The target was 50S ribosomal protein L5.

Target sequence: MTMSQQVAQIKKQEIRALWESNVNLKPRLDKVVVNLSVGQAGETLQKAASVLEEMCGQKPSLVSAKKSIKEFNIRKGEKIAAVVTLRGDKAVEFIKRAMVEHDFKILRRSFDNAGNVSWGVKEHINIPGMKYNPDIGIFGFEITCKIVRPGQRVRVRKIRPSRIAKTQYVTKQEAILFMEDTFKAEVVDVIEVNLY

Starting antibody Fv, numbered sequentially along each chain, with H: marking heavy-chain and L: light-chain residues: VH: EVQLVESGGNLVQPGGSLRLSCEVSGFTFRRLRMSWVRQAPGQGLEWLSIIRNDGTTYYAESVKDRFTISRPDSKNTLYLQMNSLRAEDTGTYFCARGSKDIPWVMAVWGQGTTVTVSS VL: DIQMTQSPSSLSASVGDRVTITCQASQDILVLLNWYQQKPGKAPKLLIYGASSLHTGVSSKFSGSGSGTHFTLTISSLQPEDIATYYCQQYYGPEWSFGGGTKVEIK

Predicted structure:
Amino acid sequence: MTMSQQVAQIKKQEIRALWESNVNLKPRLDKVVVNLSVGQAGETLQKAASVLEEMCGQKPSLVSAKKSIKEFNIRKGEKIAAVVTLRGDKAVEFIKRAMVEHDFKILRRSFDNAGNVSWGVKEHINIPGMKYNPDIGIFGFEITCKIVRPGQRVRVRKIRPSRIAKTQYVTKQEAILFMEDTFKAEVVDVIEVNLY
Amino acid sequence: EVQLVESGGNLVQPGGSLRLSCEVSGFTFRRLRMSWVRQAPGQGLEWLSIIRNDGTTYYAESVKDRFTISRPDSKNTLYLQMNSLRAEDTGTYFCARGSKDIPWVMAVWGQGTTVTVSS
Amino acid sequence: DIQMTQSPSSLSASVGDRVTITCQASQDILVLLNWYQQKPGKAPKLLIYGASSLHTGVSSKFSGSGSGTHFTLTISSLQPEDIATYYCQQYYGPEWSFGGGTKVEIK
């Protein structure tokens, strides 16, 4: 274990100790949004919706384009995507399956500073439990996890209150640690591909 | 119909090196996960390594840093480069692949090639 | 680093018997477990994937069940052609692993 890795482990242990000292600071998984954008209405969107329903165990919502986009031949109001929002145990179990497909790797840059992490899956058939159906085809989709704190207000410092903003957001470091501890994620800076 | 044929098994001295090949015949539009699995004489199956469709590789701890799995894009051949061979590496080596319908399992297996490491 | 423990390591049963083999994972692996049959001198053959799904072309006398950490393979009526060693294999982690195997013989 390198010196840099030792420092990172100490920092993670400090965050865990903070969570243990105050349960209201410990993050939880709020929701998982699974978005399958097709960019067109009709039979293709219906097939995409059926895949998403089978994969997630919940009926998706169809999402309309909010404005016309000439470059993609999309008209305002056209249904162009299917979305499922998963909560509770369904959300946790879906992420566990998705981590298997992704070999438990998440890019560090996929995390934001507000408790969100997103990544794409190129082929739905690689999610454990899904099968290839030639009549439906293959779809890619995006997964977004929202990680939150149990809703305690951050108190402003009494000495300099005008500079202290309230924040209830989970930090990037906390979100990374949460995904590592809960889902066995390995957060990396690059994904190396063996070309030979 | 997809077939896998291993080759390159041989008698080798401890500390030596050997490269196994697994040729894939039959037509396929997509690369699938492929694995190497070995079986010592009279023993159970031991998973060794996997290469995914995107080229990502994983290894069992017992062979990490000694064995290298590879699958060049220009060939229908999976390789296992084995270095620093030990007597406990003796066994039959299988390659295995997922099927189109269930790409995350070892649905298709080769017949195996035998490696013997002894003085 | 997921360890798979099979039991029994071997068993002997009569033709027509119902045979049950168990497999235990060192951690929760959902239903991400496969069963393989290996006859003497042959390559392994996939029987069941995803804990309970029968692979194409496999006899329905084989069935699988379980989730989490405890899994079973059942042979409803043992026949001489079922003499083999049976392995479970997890595919939950990035590093896969087999159980130690269960050798099935006829009395």

All structures and binding effects described here were predicted by computation, and none was measured.

The first variant carried H:p.Tyr58Asp in CDR-H2. The starting design, which served as the template, had no reliable pose on the target, so no contacts could be assigned to the tyrosine. Predicted binding was reduced. The variant also lacked a dependable pose, leaving the cost of trading an aromatic ring for a carboxylate unexplained.

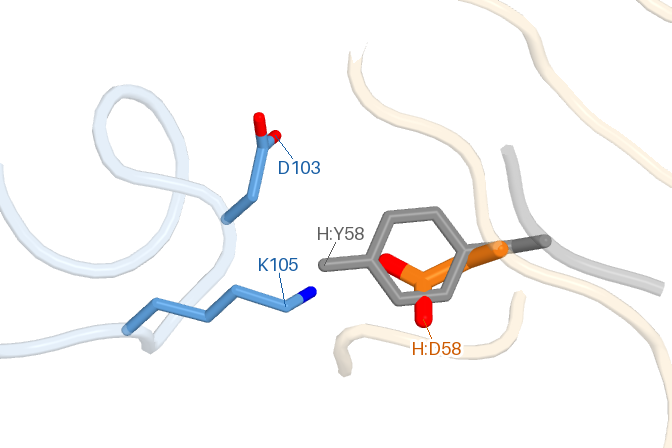
H:p.Tyr58Asp is shown with target Asp103 and Lys105, with the old side chain gray, the new one orange and target residues blue, as in all close-ups. These views use one predicted model apiece and draw its polar contacts as dashes; the discussion ignores those that don't recur across predictions.

L:p.Gly93Pro changed a CDR-L3 glycine whose partners were likewise unknown. This reduced predicted binding, and the pose stayed uncertain. Proline may have denied the loop a conformation open to glycine.

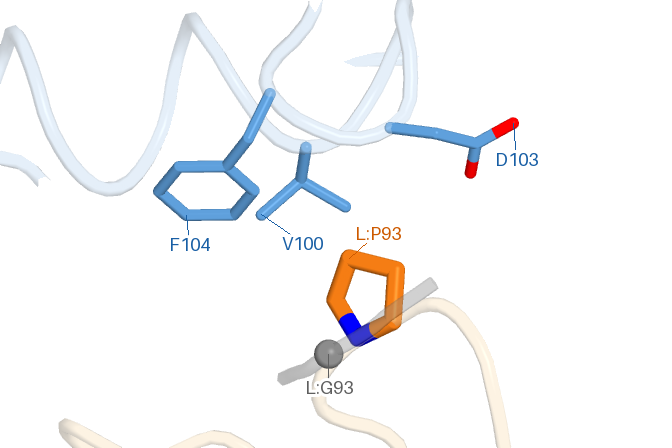
L:p.Gly93Pro is shown with target Val100, Asp103 and Phe104.

In CDR-L1, L:p.Leu30Glu put a charge in place of a leucine with no assignable contacts. Predicted binding fell, and no trustworthy pose emerged to show why.

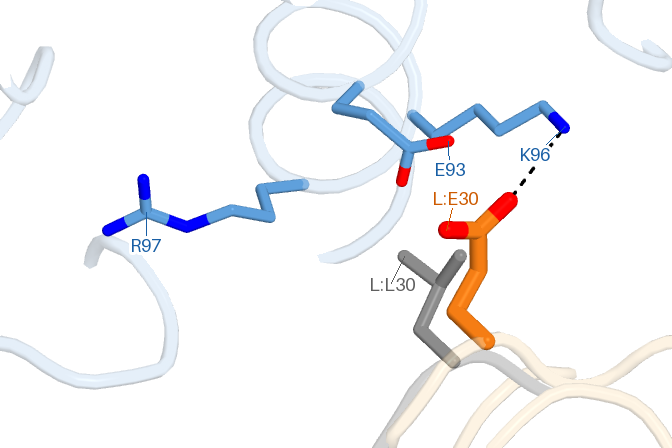
L:p.Leu30Glu is shown with target Glu93, Lys96 and Arg97.

L:p.Leu30Gln replaced the same leucine with a neutral amide. Predicted binding was again reduced, with the pose unresolved. Since glutamate and glutamine both did worse, the loss of hydrophobic character seemed a likelier cause than charge.

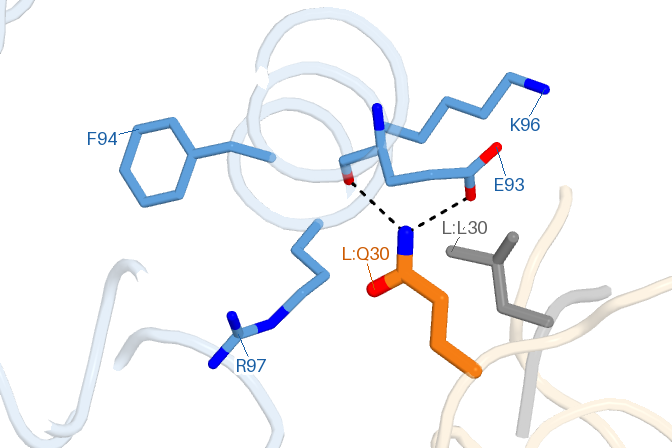
L:p.Leu30Gln is shown with target Glu93, Phe94, Lys96 and Arg97.

L:p.Tyr49Lys altered a framework tyrosine, also without known partners. The result was reduced predicted binding. The lysine could not be placed reliably against the target, so contacts offered no explanation.

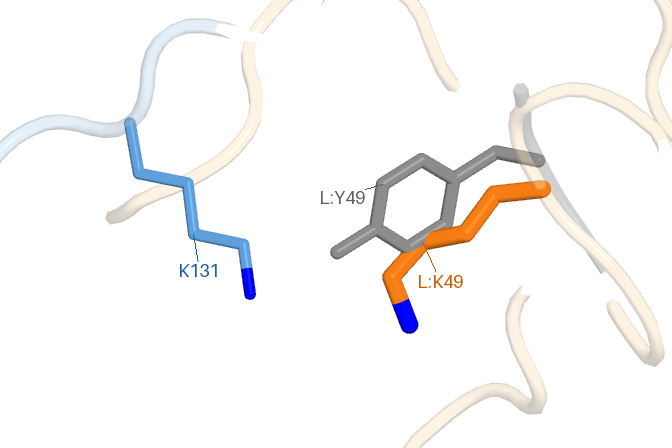
L:p.Tyr49Lys is shown with target Lys131.

H:p.Arg52Tyr exchanged a CDR-H2 arginine, its contacts undefined, for an aromatic residue. Predicted binding dropped, and the pose remained doubtful. The positive charge may have been useful, but the starting design stayed the template with that question open.

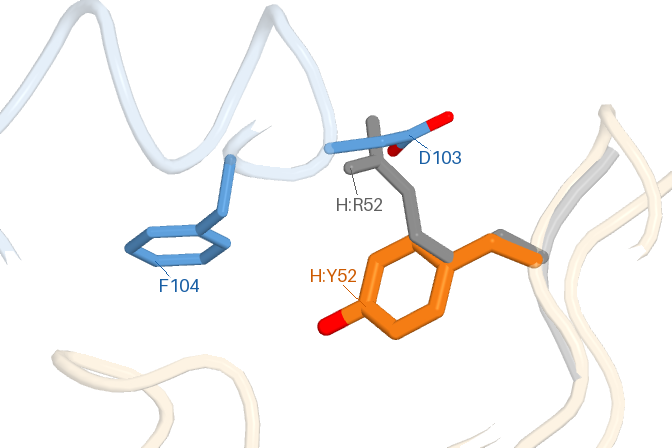
H:p.Arg52Tyr is shown with target Asp103 and Phe104, with the old binder laid onto the new pose.

H:p.Lys100Glu reversed the charge of a CDR-H3 lysine that had no established contacts. Predicted binding was greatly improved, and this variant became the template. The antibody now had a credible pose, yet the glutamate only grazed target Tyr132, too little to explain the gain. One possibility was that the lysine had been repelled by nearby positive charge, such as that of target Lys131.

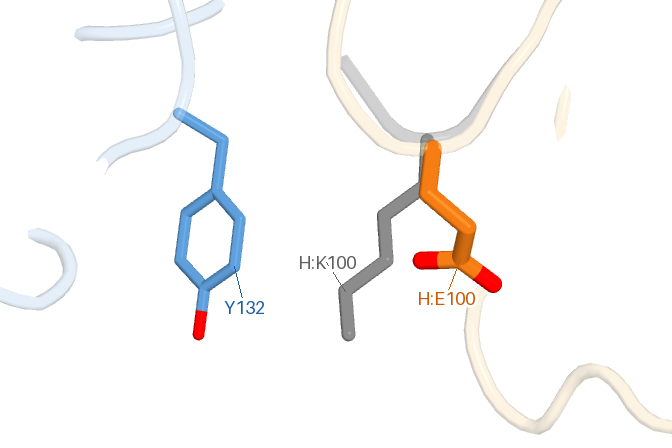
H:p.Lys100Glu is shown with target Tyr132.

L:p.Tyr49Asp revisited the framework tyrosine, which in this template hydrogen-bonded to target Lys131. Predicted binding was essentially unchanged, and the substitution was not kept. The aspartate made only marginal contact with Lys131, suggesting that the hydrogen bond was dispensable. Electrostatics could account for both variants here, since aspartate would suit a neighboring lysine and another lysine would not.

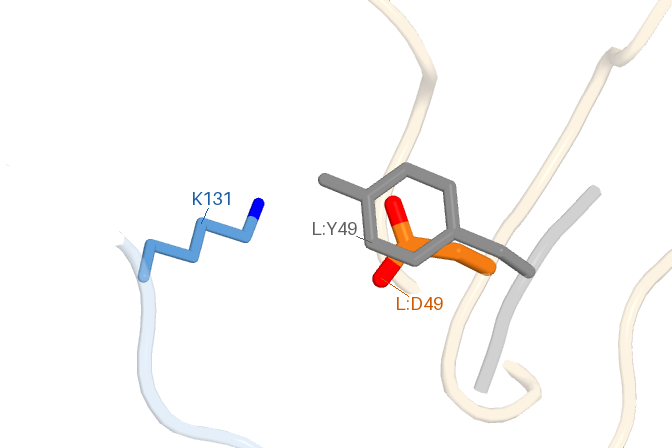
L:p.Tyr49Asp is shown with target Lys131.

H:p.Arg52Pro replaced the arginine, which now formed a salt bridge with Asp103 in a target loop. Predicted binding was sharply reduced. The reliable pose was lost as well. Proline, like tyrosine before it, could not pair with a carboxylate, which pointed to a need for positive charge here, although it may also have distorted CDR-H2.

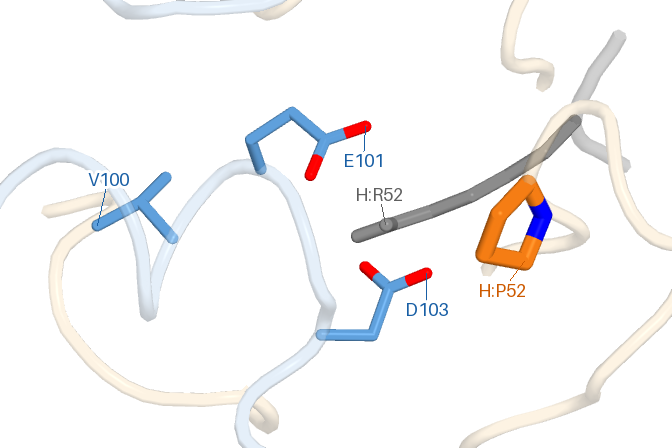
H:p.Arg52Pro is shown with target Val100, Glu101 and Asp103.

H:p.Gly55Asn added a side chain where the CDR-H2 glycine brushed target Asn194. It made no appreciable difference to predicted binding and was set aside. The asparagine found no stable partner, and H:Trp104 stopped packing against target Gly129, so neither original contact appeared to matter much.

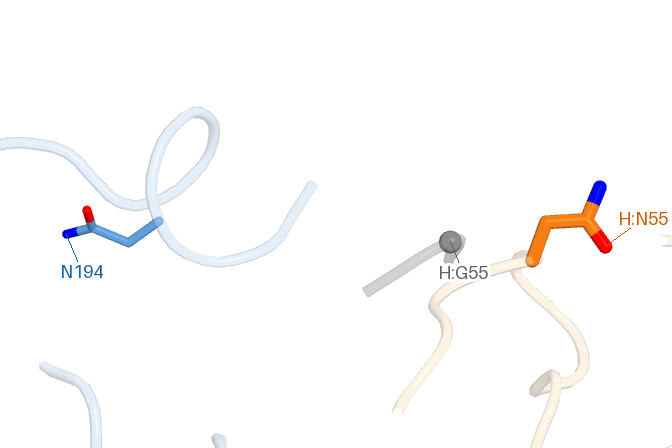
H:p.Gly55Asn is shown with target Asn194.

The next variant combined H:p.Arg52Lys and H:p.Thr57Leu in CDR-H2. The arginine was paired with target Asp103, while the threonine had no persistent contact. Together they improved predicted binding, and both entered the template. The lysine preserved the salt bridge, the leucine packed against target Asn194, and H:Asn53 gained a hydrogen bond to target Glu123. Keeping the charge while extending the contact surface plausibly helped, but neither substitution could be credited alone.

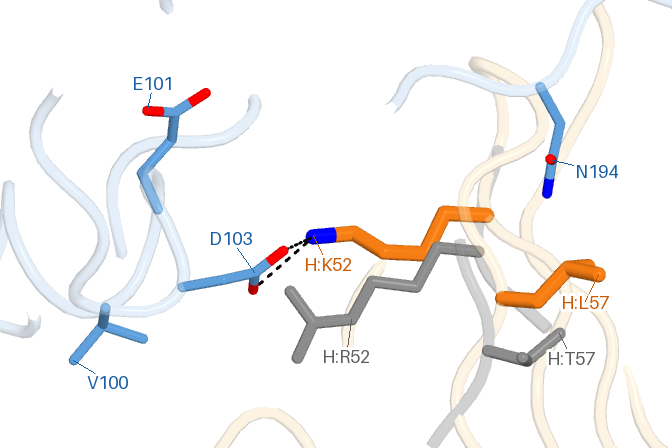
H:p.Arg52Lys and H:p.Thr57Leu are shown with target Val100, Glu101, Asp103 and Asn194.

H:p.Asp54Ser removed a CDR-H2 carboxylate that lightly touched target Val193 and Asn194. Predicted binding held level, and the template was retained. The serine skimmed the same residues and target Leu195, as one might expect at the rim of an interface.

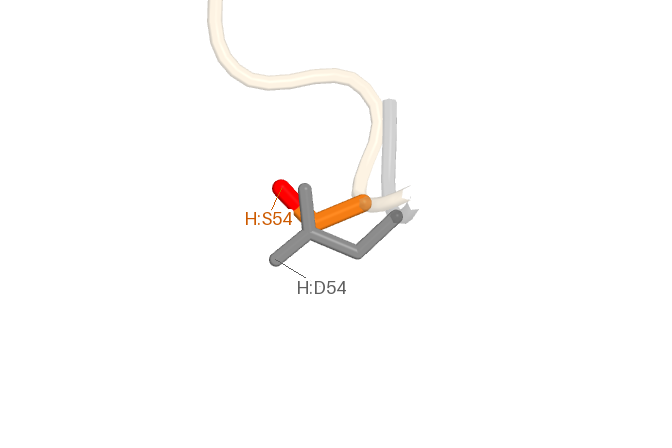
H:p.Asp54Ser is shown, with no target residue close enough to be drawn.

H:p.Leu57Gly was then paired with L:p.Leu30Ile. The heavy-chain leucine rested against target Asn194, and the light-chain leucine against Lys96 in a target helix. Predicted binding was about the same, so neither was adopted. The isoleucine still packed on Lys96, consistent with a hydrophobic preference there. The glycine made no lasting contact and the hydrogen bond from H:Asn53 to target Glu123 disappeared, but H:Lys52 gained packing on target Asp103 and L:Pro94 on target Phe104. Gains may have offset losses, or H:Leu57 may have contributed little.

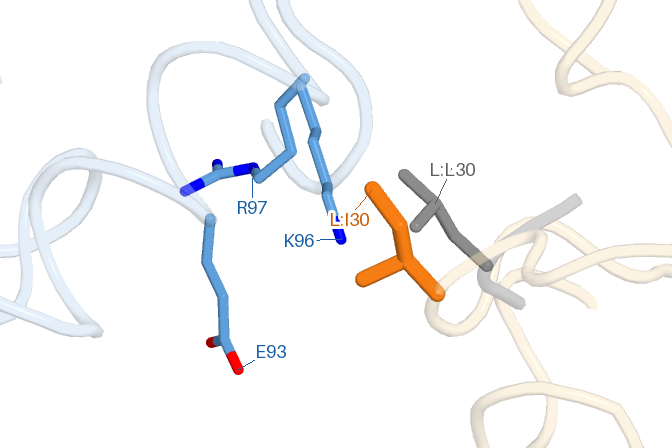
L:p.Leu30Ile is shown with target Glu93, Lys96 and Arg97.

H:p.Trp104Tyr changed a CDR-H3 tryptophan that made only glancing contact with target Ile125, Ile127, Gly129 and Met130. Predicted binding was improved, and the tyrosine was carried forward. It packed against target Asn126 and hydrogen-bonded to that residue's backbone, while neighboring H:Pro103 settled onto target Ile125. The smaller ring probably let the loop sit closer, with the hydroxyl offering a polar group in a place the indole could not.

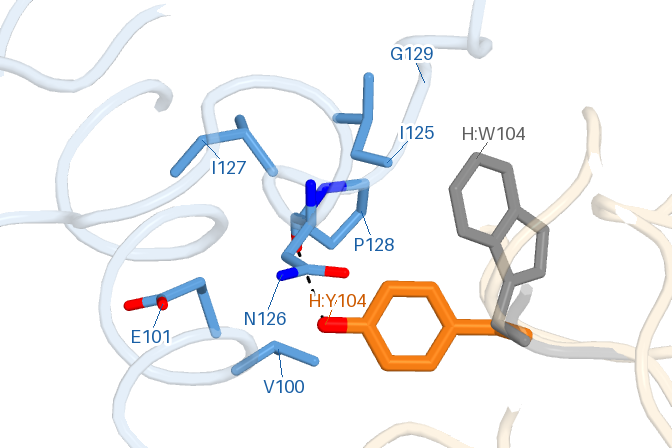
H:p.Trp104Tyr is shown with target Val100, Glu101, Ile125, Asn126, Ile127, Pro128 and Gly129.

H:p.Asp54Glu lengthened the aspartate, which in this template just reached target Val193. No real change in predicted binding followed, and the aspartate stayed. The glutamate had no consistent partner, which, with the serine result, suggested that little depended on this side chain.

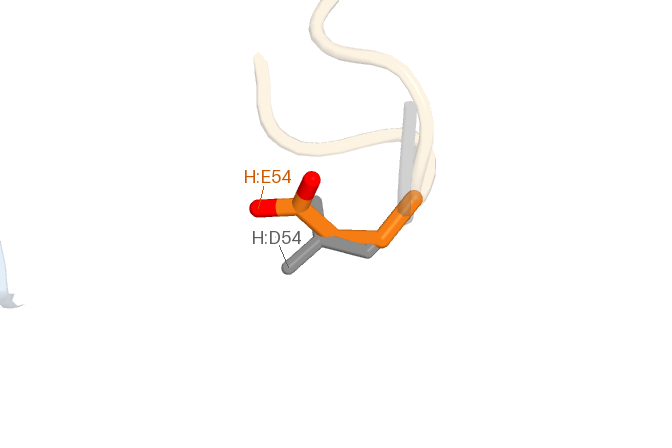
H:p.Asp54Glu is shown, with no target residue close enough to be drawn.

L:p.Tyr92Phe removed the hydroxyl from a CDR-L3 tyrosine lying against target Val100 and Phe104. Predicted binding was effectively unaltered, and the template stood. Phenylalanine kept the same packing, so the ring was presumably what this hydrophobic patch needed.

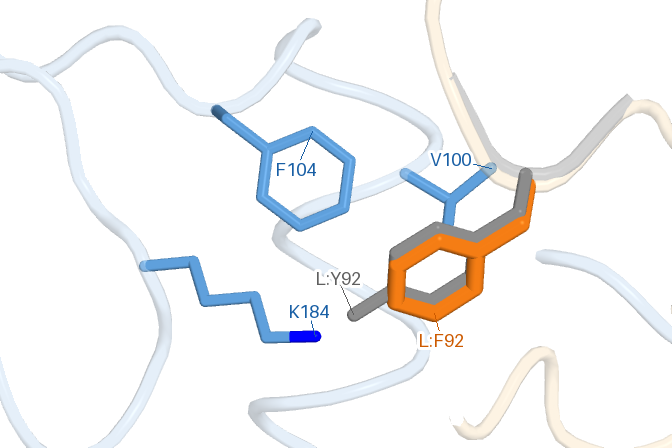
L:p.Tyr92Phe is shown with target Val100, Phe104 and Lys184.

L:p.Tyr91Ile replaced the adjacent tyrosine, which only skirted target Val100. This left predicted binding much as it was, and it was not taken up. The isoleucine touched Val100 just as faintly, implying that aromatic character mattered little here.

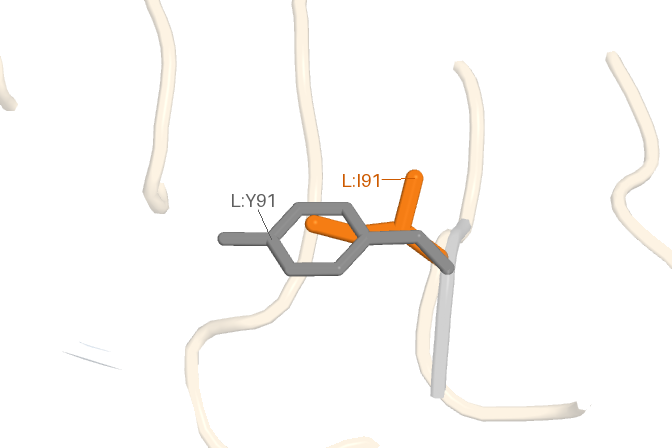
L:p.Tyr91Ile is shown, with no target residue close enough to be drawn.

The best design overall carried H:p.Arg52Lys, H:p.Thr57Leu, H:p.Lys100Glu and H:p.Trp104Tyr. Its predicted binding was greatly improved over the start, and its interface was modelled with confidence.

Final sequence: VH: EVQLVESGGNLVQPGGSLRLSCEVSGFTFRRLRMSWVRQAPGQGLEWLSIIKNDGTLYYAESVKDRFTISRPDSKNTLYLQMNSLRAEDTGTYFCARGSEDIPYVMAVWGQGTTVTVSS VL: DIQMTQSPSSLSASVGDRVTITCQASQDILVLLNWYQQKPGKAPKLLIYGASSLHTGVSSKFSGSGSGTHFTLTISSLQPEDIATYYCQQYYGPEWSFGGGTKVEIK

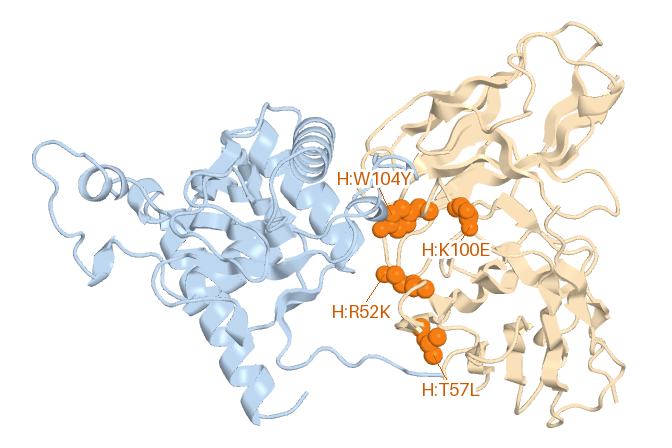
The whole final complex is shown with the target pale blue, the binder pale orange and the side chains that differ from the start as orange spheres.

The predictions favored a binder that met target Asp103 with a positive side chain, lysine or arginine, at H:52. In the final model H:Tyr58 also packed on and hydrogen-bonded to that aspartate, and L:Pro94 lay against it. In CDR-H3 they favored glutamate over lysine at H:100, the largest gain despite little direct contact, and tyrosine over tryptophan at H:104, facing target Asn126 beside H:Pro103 on target Ile125. Further hydrogen bonds joined H:Arg33 to target Asn126, H:Asn53 to target Glu123, and the backbones of H:Asp101 and target Tyr132, though those binder positions were never varied.

The light chain supplied mostly nonpolar packing, with an aliphatic residue at L:30 against target Lys96, L:Leu32 against target Val100 and Pro128, and an aromatic ring at L:92 against target Val100 and Phe104. H:Leu57 covered target Asn194 and Tyr196 but was not shown to be essential, and H:54, H:55 and L:91 tolerated the replacements tried. The predictions argued most strongly against proline at H:52 and lysine at H:100. On the less certain evidence of variants without a reliable pose, they also disfavored tyrosine at H:52, aspartate at H:58, glutamate or glutamine at L:30, lysine at L:49 and proline at L:93.